Mutating a minibinder against an Actinomycetes prephenate dehydratase

Target sequence: MPTTARGWKVATLGPAGTSSELAAKHLIARLPGDSVEQTPALFHSYESASRAVLQGSADLLVVANAYANVSEFYMNTELSLVGAYHYRTPLYGIAVVPGSTPSGPVRIASHPAPVPLIEQLLPKGMSVKETVLTDSTSAAALAARAGRVEAALTTAPSAERYGLTFISETRPIDMLWSVFRLTRAVEPVAA

Starting binder, 64 residues: MLSDLMIIQIGDLMVVVMRLPDNRIRVHFSDDDGRTRTVEFPVSEDETDEEIIRRILKIIEDFR

Computed backbone of the complex, before any changes:
């Protein structure tokens, strides 16, 4: 039984299908089962997930260390780093709506962190007109499904969720994941 | 000073260390094969953090 009224609630970037959700579930599966809520709380950004921790509606924040603004969490004195772990992401690739055959340069939606994979994975003969930054790999997939861009750099679960098809090779990312908690009050140190 | 919660990956082990009320430490670890173990032990007021860490490391080694 947990020592509190409820187990820890893990917060991270969502929605379902993101690498962050899967990394959070990986952590949850390895926490003591009687001390942790089994379903993570998912937010549209790491910043909104962190606000949930700061406000007390979640307990642990999980962030990918490749996130461009990860330092904001390390430098926020109201948050304390309590853990880190390696977790390989699901496969990333460039995906389109099935049957789509873009002519000419394409707009590719992507979360900022995996943007360098676009050049690695771009199929021969395809060129990029613009990279459109989104709050998550799932948001990138939605942008392609909705016709706002021609392609998305996204994960296999997100591509499946939005009915997209990969047109590139796929690969995982080895990622370090950081876990933050609300800073506890420190008792004065005796002189 | 050990925090009241530490989550540390050591190789394929996820190790969770918690300070509990009543001067106890709970160590929970899991490997990639789904094996888990939880150990709780009391700590005395005169044990240093370094001594407590050495006990935890020994427990981990014995699990492997």
């Amino acid at each position: 039984m947990p020592t509190t009224a409820r187990g820890w609630k893990v917060a991270t970037l969502g929605p379902a299908g993101t690498s962050s959700e899967l990394a959070a579930k990986h952590l949850i599966a390895r926490l003591p089962g009687d001390s942790v809520e089994q379903t993570p709380a998912l937010f549209h950004s790491y910043e909104s997930a962190s606000r949930a921790v700061l406000q007390g509606s979640a307990d642990l924040l999980v962030v990918a260390n490749a996130y461009a603004n990860v330092s904001e969490f390390y430098m926020n004195t109201e948050l304390s780093l309590v853990g880190a772990y390696h977790y390989r992401t699901p496969l990333y690739g460039i995906a389109v709506v099935p049957g789509s055959t873009p002519s000419g340069p394409v707009r590719i939606a992507s979360h900022p962190a995996p943007v360098p994979l676009i050049e690695q994975l771009l199929p021969k003969g395809m060129s990029v007109k613009e990279t459109v930054l989104t709050d998550s790999t799932s948001a990138a997939a939605l942008a392609a499904r909705a016709g706002r861009v021609e392609a998305a750099l996204t994960t296999a679960p997100s591509a499946e969720r939005y009915g997209l098809t990969f047109i590139s090779e796929t690969r995982p990312i080895d990622m370090l994941w950081s876990v933050f908690r609300l800073t506890r009050a420190v008792e004065p140190v005796a002189a | 000073m050990l925090s009241d919660l530490m989550i540390i990956q050591i190789g394929d082990l996820m190790v969770v260390v918690m300070r509990l009320p009543d001067n106890r430490i709970r160590v929970h670890f899991s490997d990639d094969d789904g094996r888990t173990r939880t150990v709780e032990f009391p700590v005395s007021e005169d044990e240093t953090d370094e001594e407590i860490i050495r006990r935890i490391l020994k427990i981990i080694e014995d699990f492997r």

The site on this prephenate dehydratase included a strand running through Val82 to His86, nearby Trp8, Arg181 and Arg184, and a helix and loop bearing Leu27, Arg30, Leu31, Pro32 and Asp34. The binder's first strand paired with the target strand, while its second and third faced the helix and loop. All structures and binding effects here were computed, and none has been tested experimentally. Each variant was built on the baseline, the best design up to that point.

1. D4R and S30E changed binder Asp4, which formed salt bridges with target Arg181 and Arg184, and Ser30, which touched target Arg30 and hydrogen-bonded to its backbone. The variant was predicted to bind more weakly. Both new side chains only grazed the target, and binder Asp32 lost its salt bridge to Arg30. Placing a positive charge beside two arginines probably contributed.

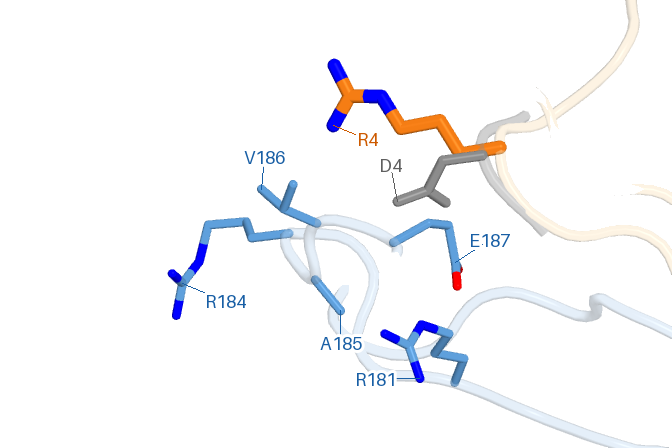
D4R near target Arg181 and Arg184, with the old side chain gray, the new one orange and target residues blue. Each close-up shows one of several predicted models, with close polar atoms joined by dashes; the discussion ignores those that don't recur across predictions.

2. M6T, Q9Y, M14E and S30Y came together. Binder Met6 skimmed target Val82, Gln9 contacted Tyr85 and His86, Met14 lay against Leu27, Arg30 and Tyr85, and Ser30 met Arg30. The modelled interface deteriorated sharply, leaving no reliable pose. Burying glutamate in a partly greasy pocket was one plausible cause.

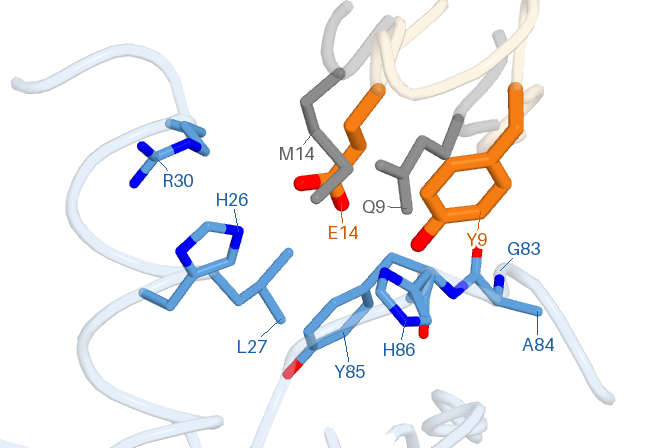
M14E and Q9Y overlaid on the earlier pose, near target Leu27, Arg30, Tyr85 and His86.

3. I7L and V16Y altered binder Ile7, which touched target Leu27 and Leu31 and made backbone hydrogen bonds with Val82 and Ala84, and Val16, which rested on Leu31 and Pro32. Predicted binding was much weaker, with no dependable placement. Both mutations removed beta-branched residues, which favor strands, and tyrosine may also have been too large.

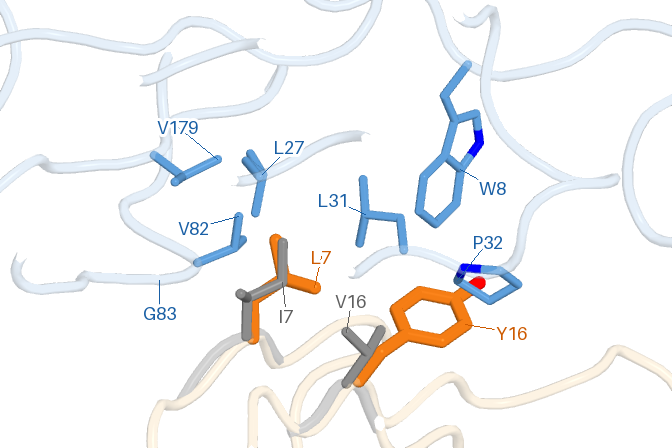
I7L and V16Y among target Leu27, Leu31, Pro32 and Val82.

4. D4A, L5A, M6L and M18A replaced the binder's Asp4 at the arginine pair, Leu5 against target Trp8, Val82 and Arg181, Met6 near Val82, and Met18 on Trp8. The modelled interface deteriorated severely, and no convincing complex emerged. The alanines presumably stripped away both charge pairing and hydrophobic cover.

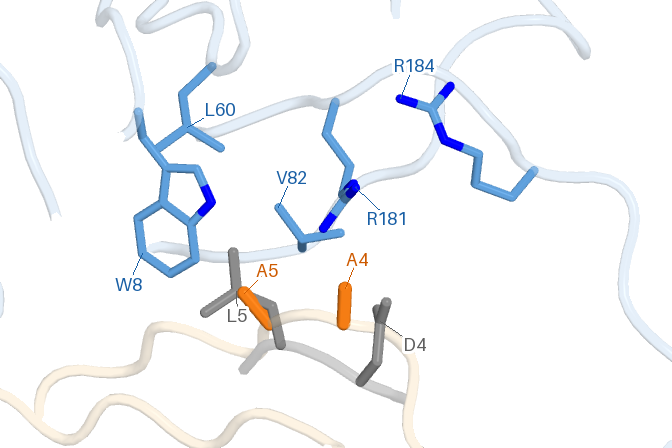
L5A and D4A beside target Trp8, Val82, Arg181 and Arg184.

5. L5F and V16M enlarged binder Leu5, in the pocket by target Trp8, and Val16, on target Leu31 and Pro32. Weaker binding was predicted. Phe5 kept leucine's partners, while Met16 traded Leu31 for Trp8. Crowding around the tryptophan was possible, though the contacts gave no clear explanation.

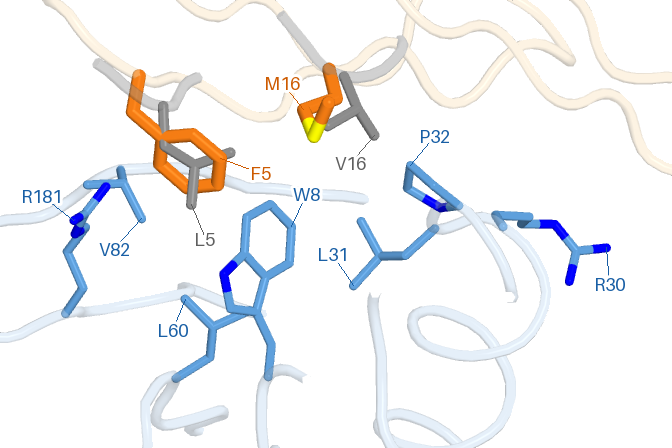
L5F and V16M around target Trp8, Pro32 and Val82.

6. D4L, L5F, I7F and M18F changed the binder residues at the target's arginine pair (Asp4), Trp8 (Leu5 and Met18) and helix (Ile7). This variant was predicted to bind far more weakly and had no trustworthy pose. The added rings may have overfilled the site while leucine gave up the salt bridges.

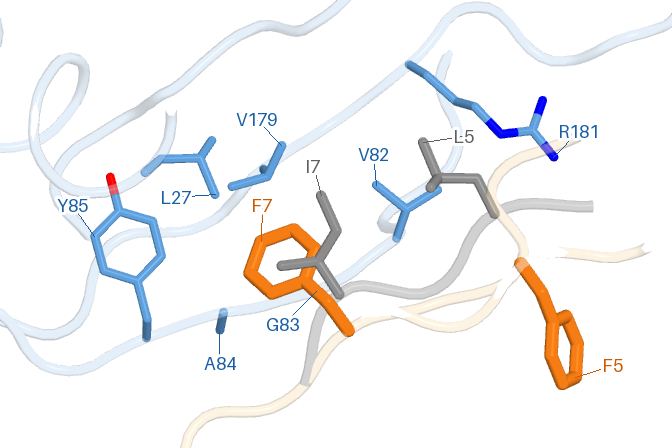
I7F and L5F near target Leu27, Val82 and Arg181.

7. L5E and M14E put acids in place of binder Leu5 and Met14, which contacted target Trp8 and Leu27, respectively, and each touched an arginine. The modelled interface deteriorated greatly, with no settled binding mode. Those arginines probably could not repay the cost of burying carboxylates.

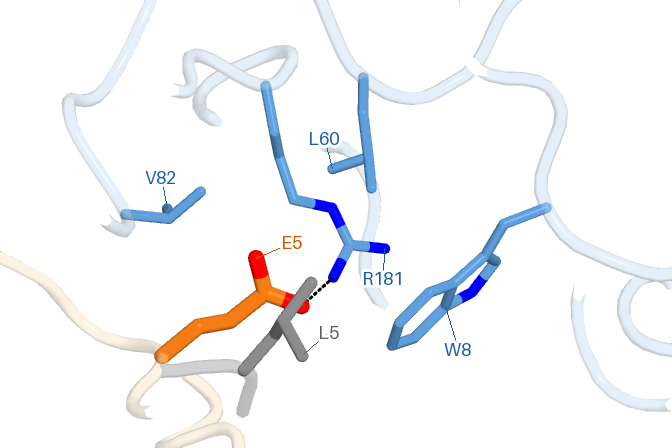
L5E among target Trp8, Leu60, Val82 and Arg181.

8. V16T and M18Q made polar substitutions at binder Val16, on target Leu31 and Pro32, and Met18, on target Trp8. The pair was predicted to bind more tightly and became the baseline. Thr16 kept Pro32 and Gln18 kept Trp8, although binder Ser30 lost its hydrogen bond. The contacts did not explain the gain, but these positions may be exposed enough to suit polar groups.

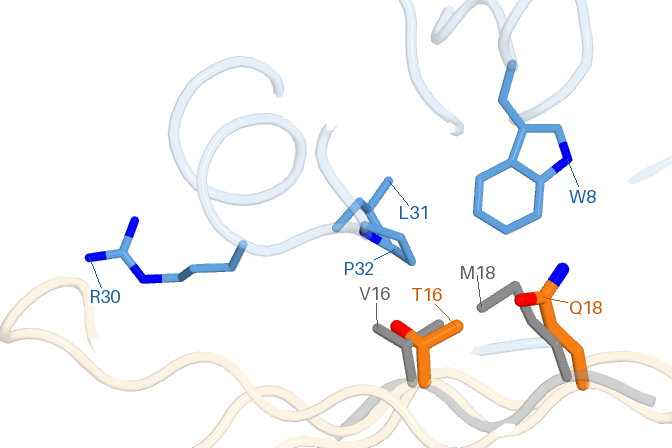
V16T and M18Q beside target Trp8, Leu31 and Pro32.

9. M1S, M14I, L20R and S30A followed. Binder Met1 and Leu20 had no lasting target contact, Met14 touched target Leu27, Arg30 and Tyr85, and Ser30 touched Arg30. The modelled interface improved, and all these mutations were carried forward. Ile14 and Ala30 kept the same partners, and binder Arg26 gained a salt bridge to target Asp34. Isoleucine may have steadied the strand, though no mutation was tested alone.

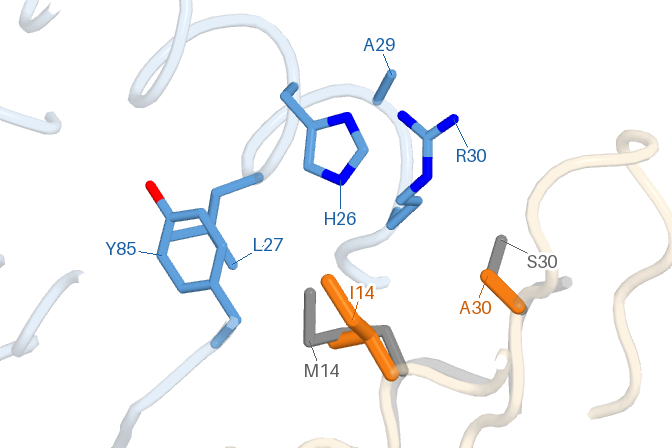
M14I and S30A near target Leu27, Arg30 and Tyr85.

10. L5Y and I7Q replaced binder Leu5, by target Trp8 and Val82, and Ile7, which now touched Leu31 while maintaining the strand pairing. Much weaker binding was predicted, without a credible pose. Polar groups likely fitted poorly into this hydrophobic stretch.

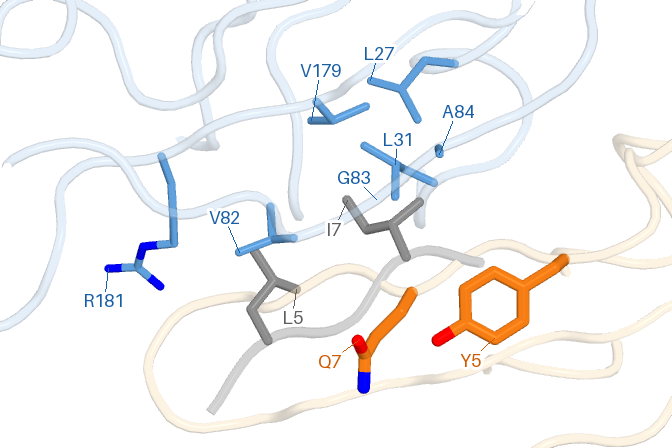
I7Q and L5Y near target Leu31, Val82 and Arg181.

11. S3P and V17I changed binder Ser3, in a loop, and Val17, in the second strand, neither in steady contact with the target. Predicted binding was essentially unchanged, so the baseline stayed. The replacements did not engage the target either.

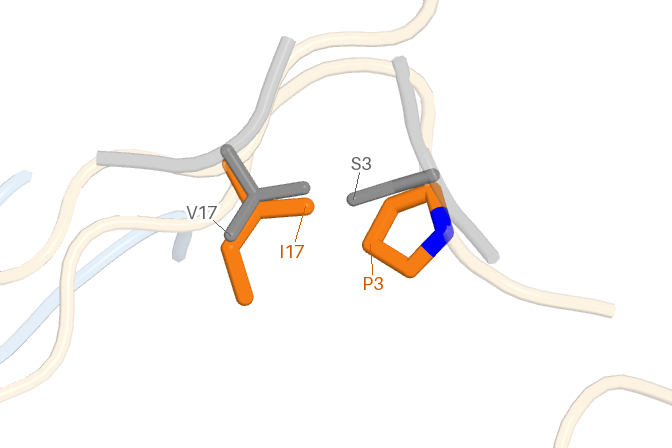
S3P and V17I, with no target residue close enough to show.

12. L5Q and Q18I swapped the polarity of binder Leu5 and Gln18, both on target Trp8. The modelled interface deteriorated markedly. Both still touched Trp8, and Gln5 hydrogen-bonded to target Arg181 but lost Val82. The new bond apparently could not replace leucine's nonpolar fit, although Ile18 may have shared the blame.

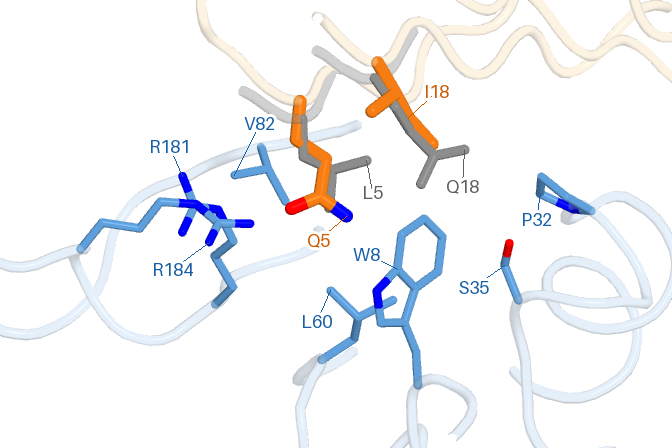
L5Q and Q18I around target Trp8, Val82 and Arg181.

13. L5I and A30Q altered binder Leu5, against target Trp8, Val82 and Arg181, and Ala30, against target Arg30. The variant was predicted to bind much more weakly. Ile5 lost Arg181, while Gln30 hydrogen-bonded to target Arg30 and the Ala29 backbone. Binder Ile7 and Thr16 gained contacts, but Ile14 left target Leu27, Gln18 left Trp8, and the salt bridge to Asp34 broke. This suggested that the binder had shifted into a poorer fit.

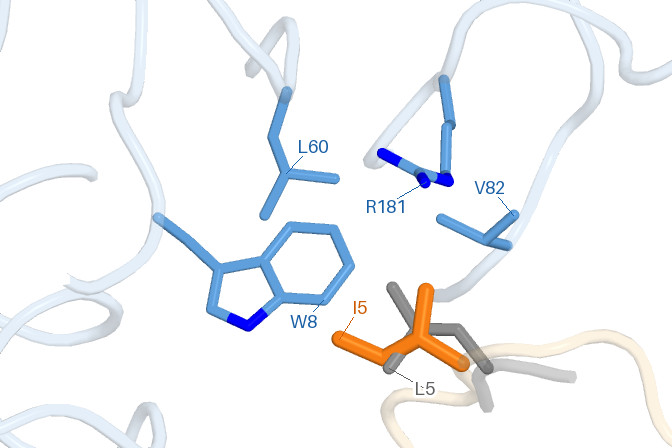
L5I among target Trp8, Leu60, Val82 and Arg181.

14. F29M and L57M changed binder Phe29, in the third strand, and Leu57, in the helix, neither of which steadily touched the target. Tighter binding was predicted, making this the baseline. The methionines made no lasting target contact either, so the gain may have come indirectly through the binder's own packing.

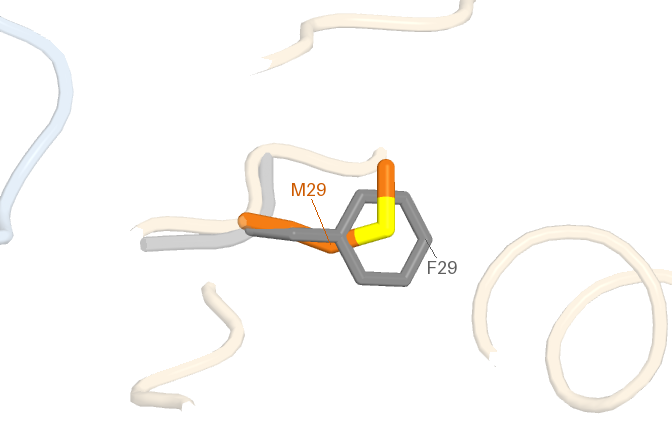
F29M, with no target residue near enough to draw.

15. M6Y and I7A replaced binder Met6, which brushed target Val82, and Ile7, on Leu31 in the paired strand. The modelled interface deteriorated drastically and yielded no reliable pose. Alanine could still make backbone hydrogen bonds, but probably left a cavity and supported the strand less well.

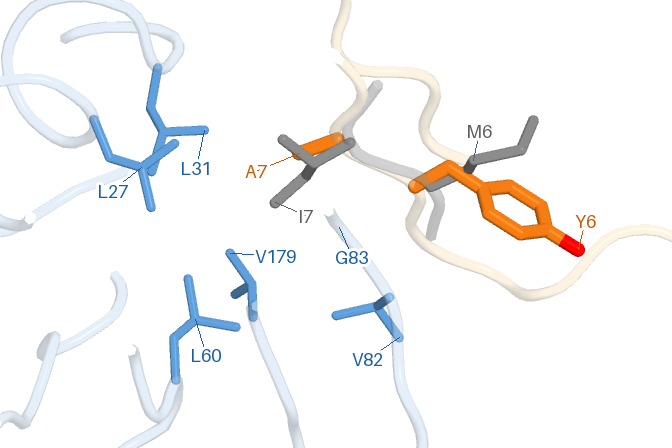
I7A and M6Y near target Leu27, Leu31 and Val82.

16. L5R, I8M, Q9N and D32S changed binder Leu5 by target Trp8, Ile8 at the fringe of Ala84, Gln9 on Tyr85 and the His86 backbone, and Asp32 paired with Arg30. Predicted binding was far weaker, and the binder's position was uncertain. An arginine in the pocket beside target Arg181 was a likely liability, as was removing a salt bridge.

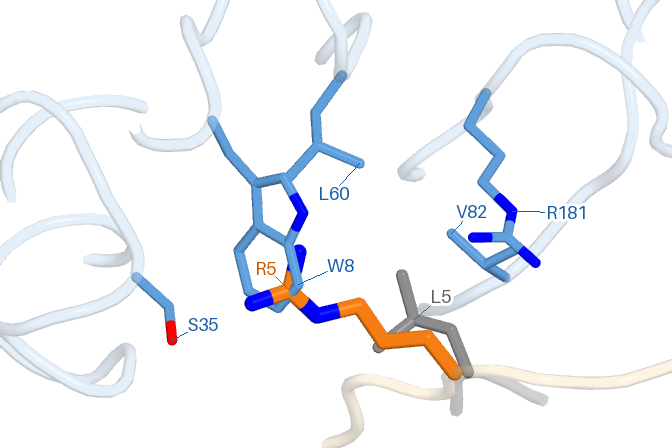
L5R overlaid on the earlier pose, near target Trp8, Val82 and Arg181.

17. L5Q, Q9N, I14L and R26T affected binder Leu5 at target Trp8, Gln9 at His86, Ile14 at Leu27, Arg30 and Tyr85, and Arg26 at Asp34. The modelled interface deteriorated steeply, with no believable complex. Glutamine at position 5 was again suspect, but asparagine's shorter reach or the loss of Arg26 could also have mattered.

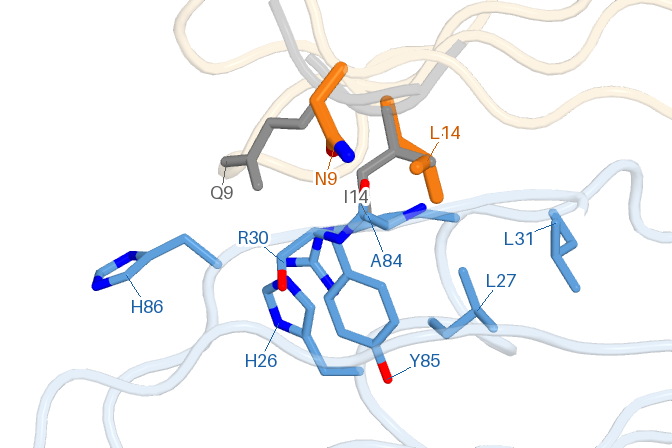
Q9N and I14L overlaid on the earlier pose, near target Leu27, Tyr85 and His86.

18. A30L and D32S changed binder Ala30, which touched target Arg30, and Asp32, its salt-bridge partner. The pair was predicted to bind much more weakly. Leu30 still touched the arginine, Ser32 hardly reached it, and binder Ile14 lost target Leu27. Lost charge pairing and extra bulk probably loosened the grip on the helix.

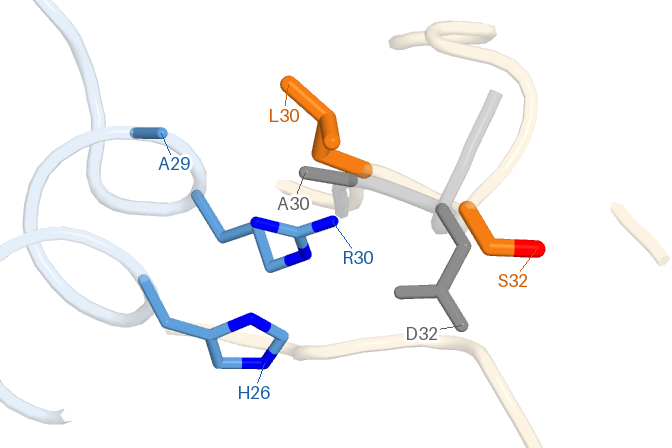
A30L and D32S beside target His26, Ala29 and Arg30.

The best design was variant 14, carrying M1S, M14I, V16T, M18Q, L20R, F29M, S30A and L57M. It had a confidently modelled interface and was predicted to bind much more tightly than the starting binder.

Final sequence: SLSDLMIIQIGDLIVTVQRRPDNRIRVHMADDDGRTRTVEFPVSEDETDEEIIRRIMKIIEDFR

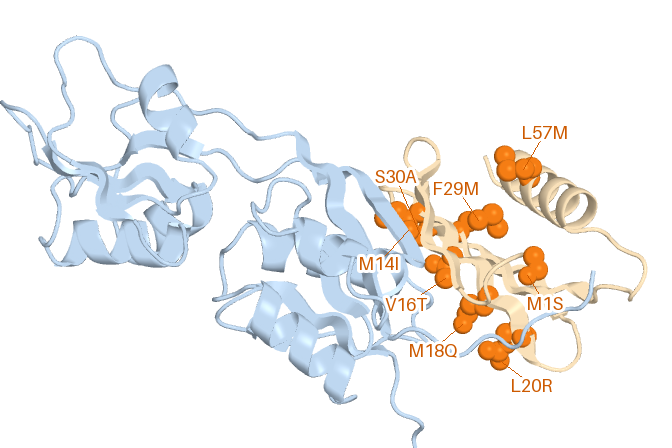
The final complex, with the target pale blue, the binder pale orange and mutated side chains as orange spheres.

For this target, the predictions favored a binder strand paired with Val82 and Ala84 and anchored by medium-sized aliphatic side chains: binder Leu5 against target Trp8, Val82 and Arg181, and Ile7 against Leu31. Every variant that changed either fared worse, though always alongside other mutations. Binder Gln9 reached the target's His86 backbone, and hydrophobic Ile14 covered Leu27, Arg30 and Tyr85.

Around that core, the models favored modest polar residues at binder positions 16 and 18, a small residue at 30, and complementary charges: binder Asp4 with target Arg181 and Arg184, Asp32 with Arg30, and Arg26 with Asp34. They argued against burying charge at binder positions 5 or 14, placing aromatic rings at 5 or 7, enlarging 16 or 30, and giving up the salt bridges.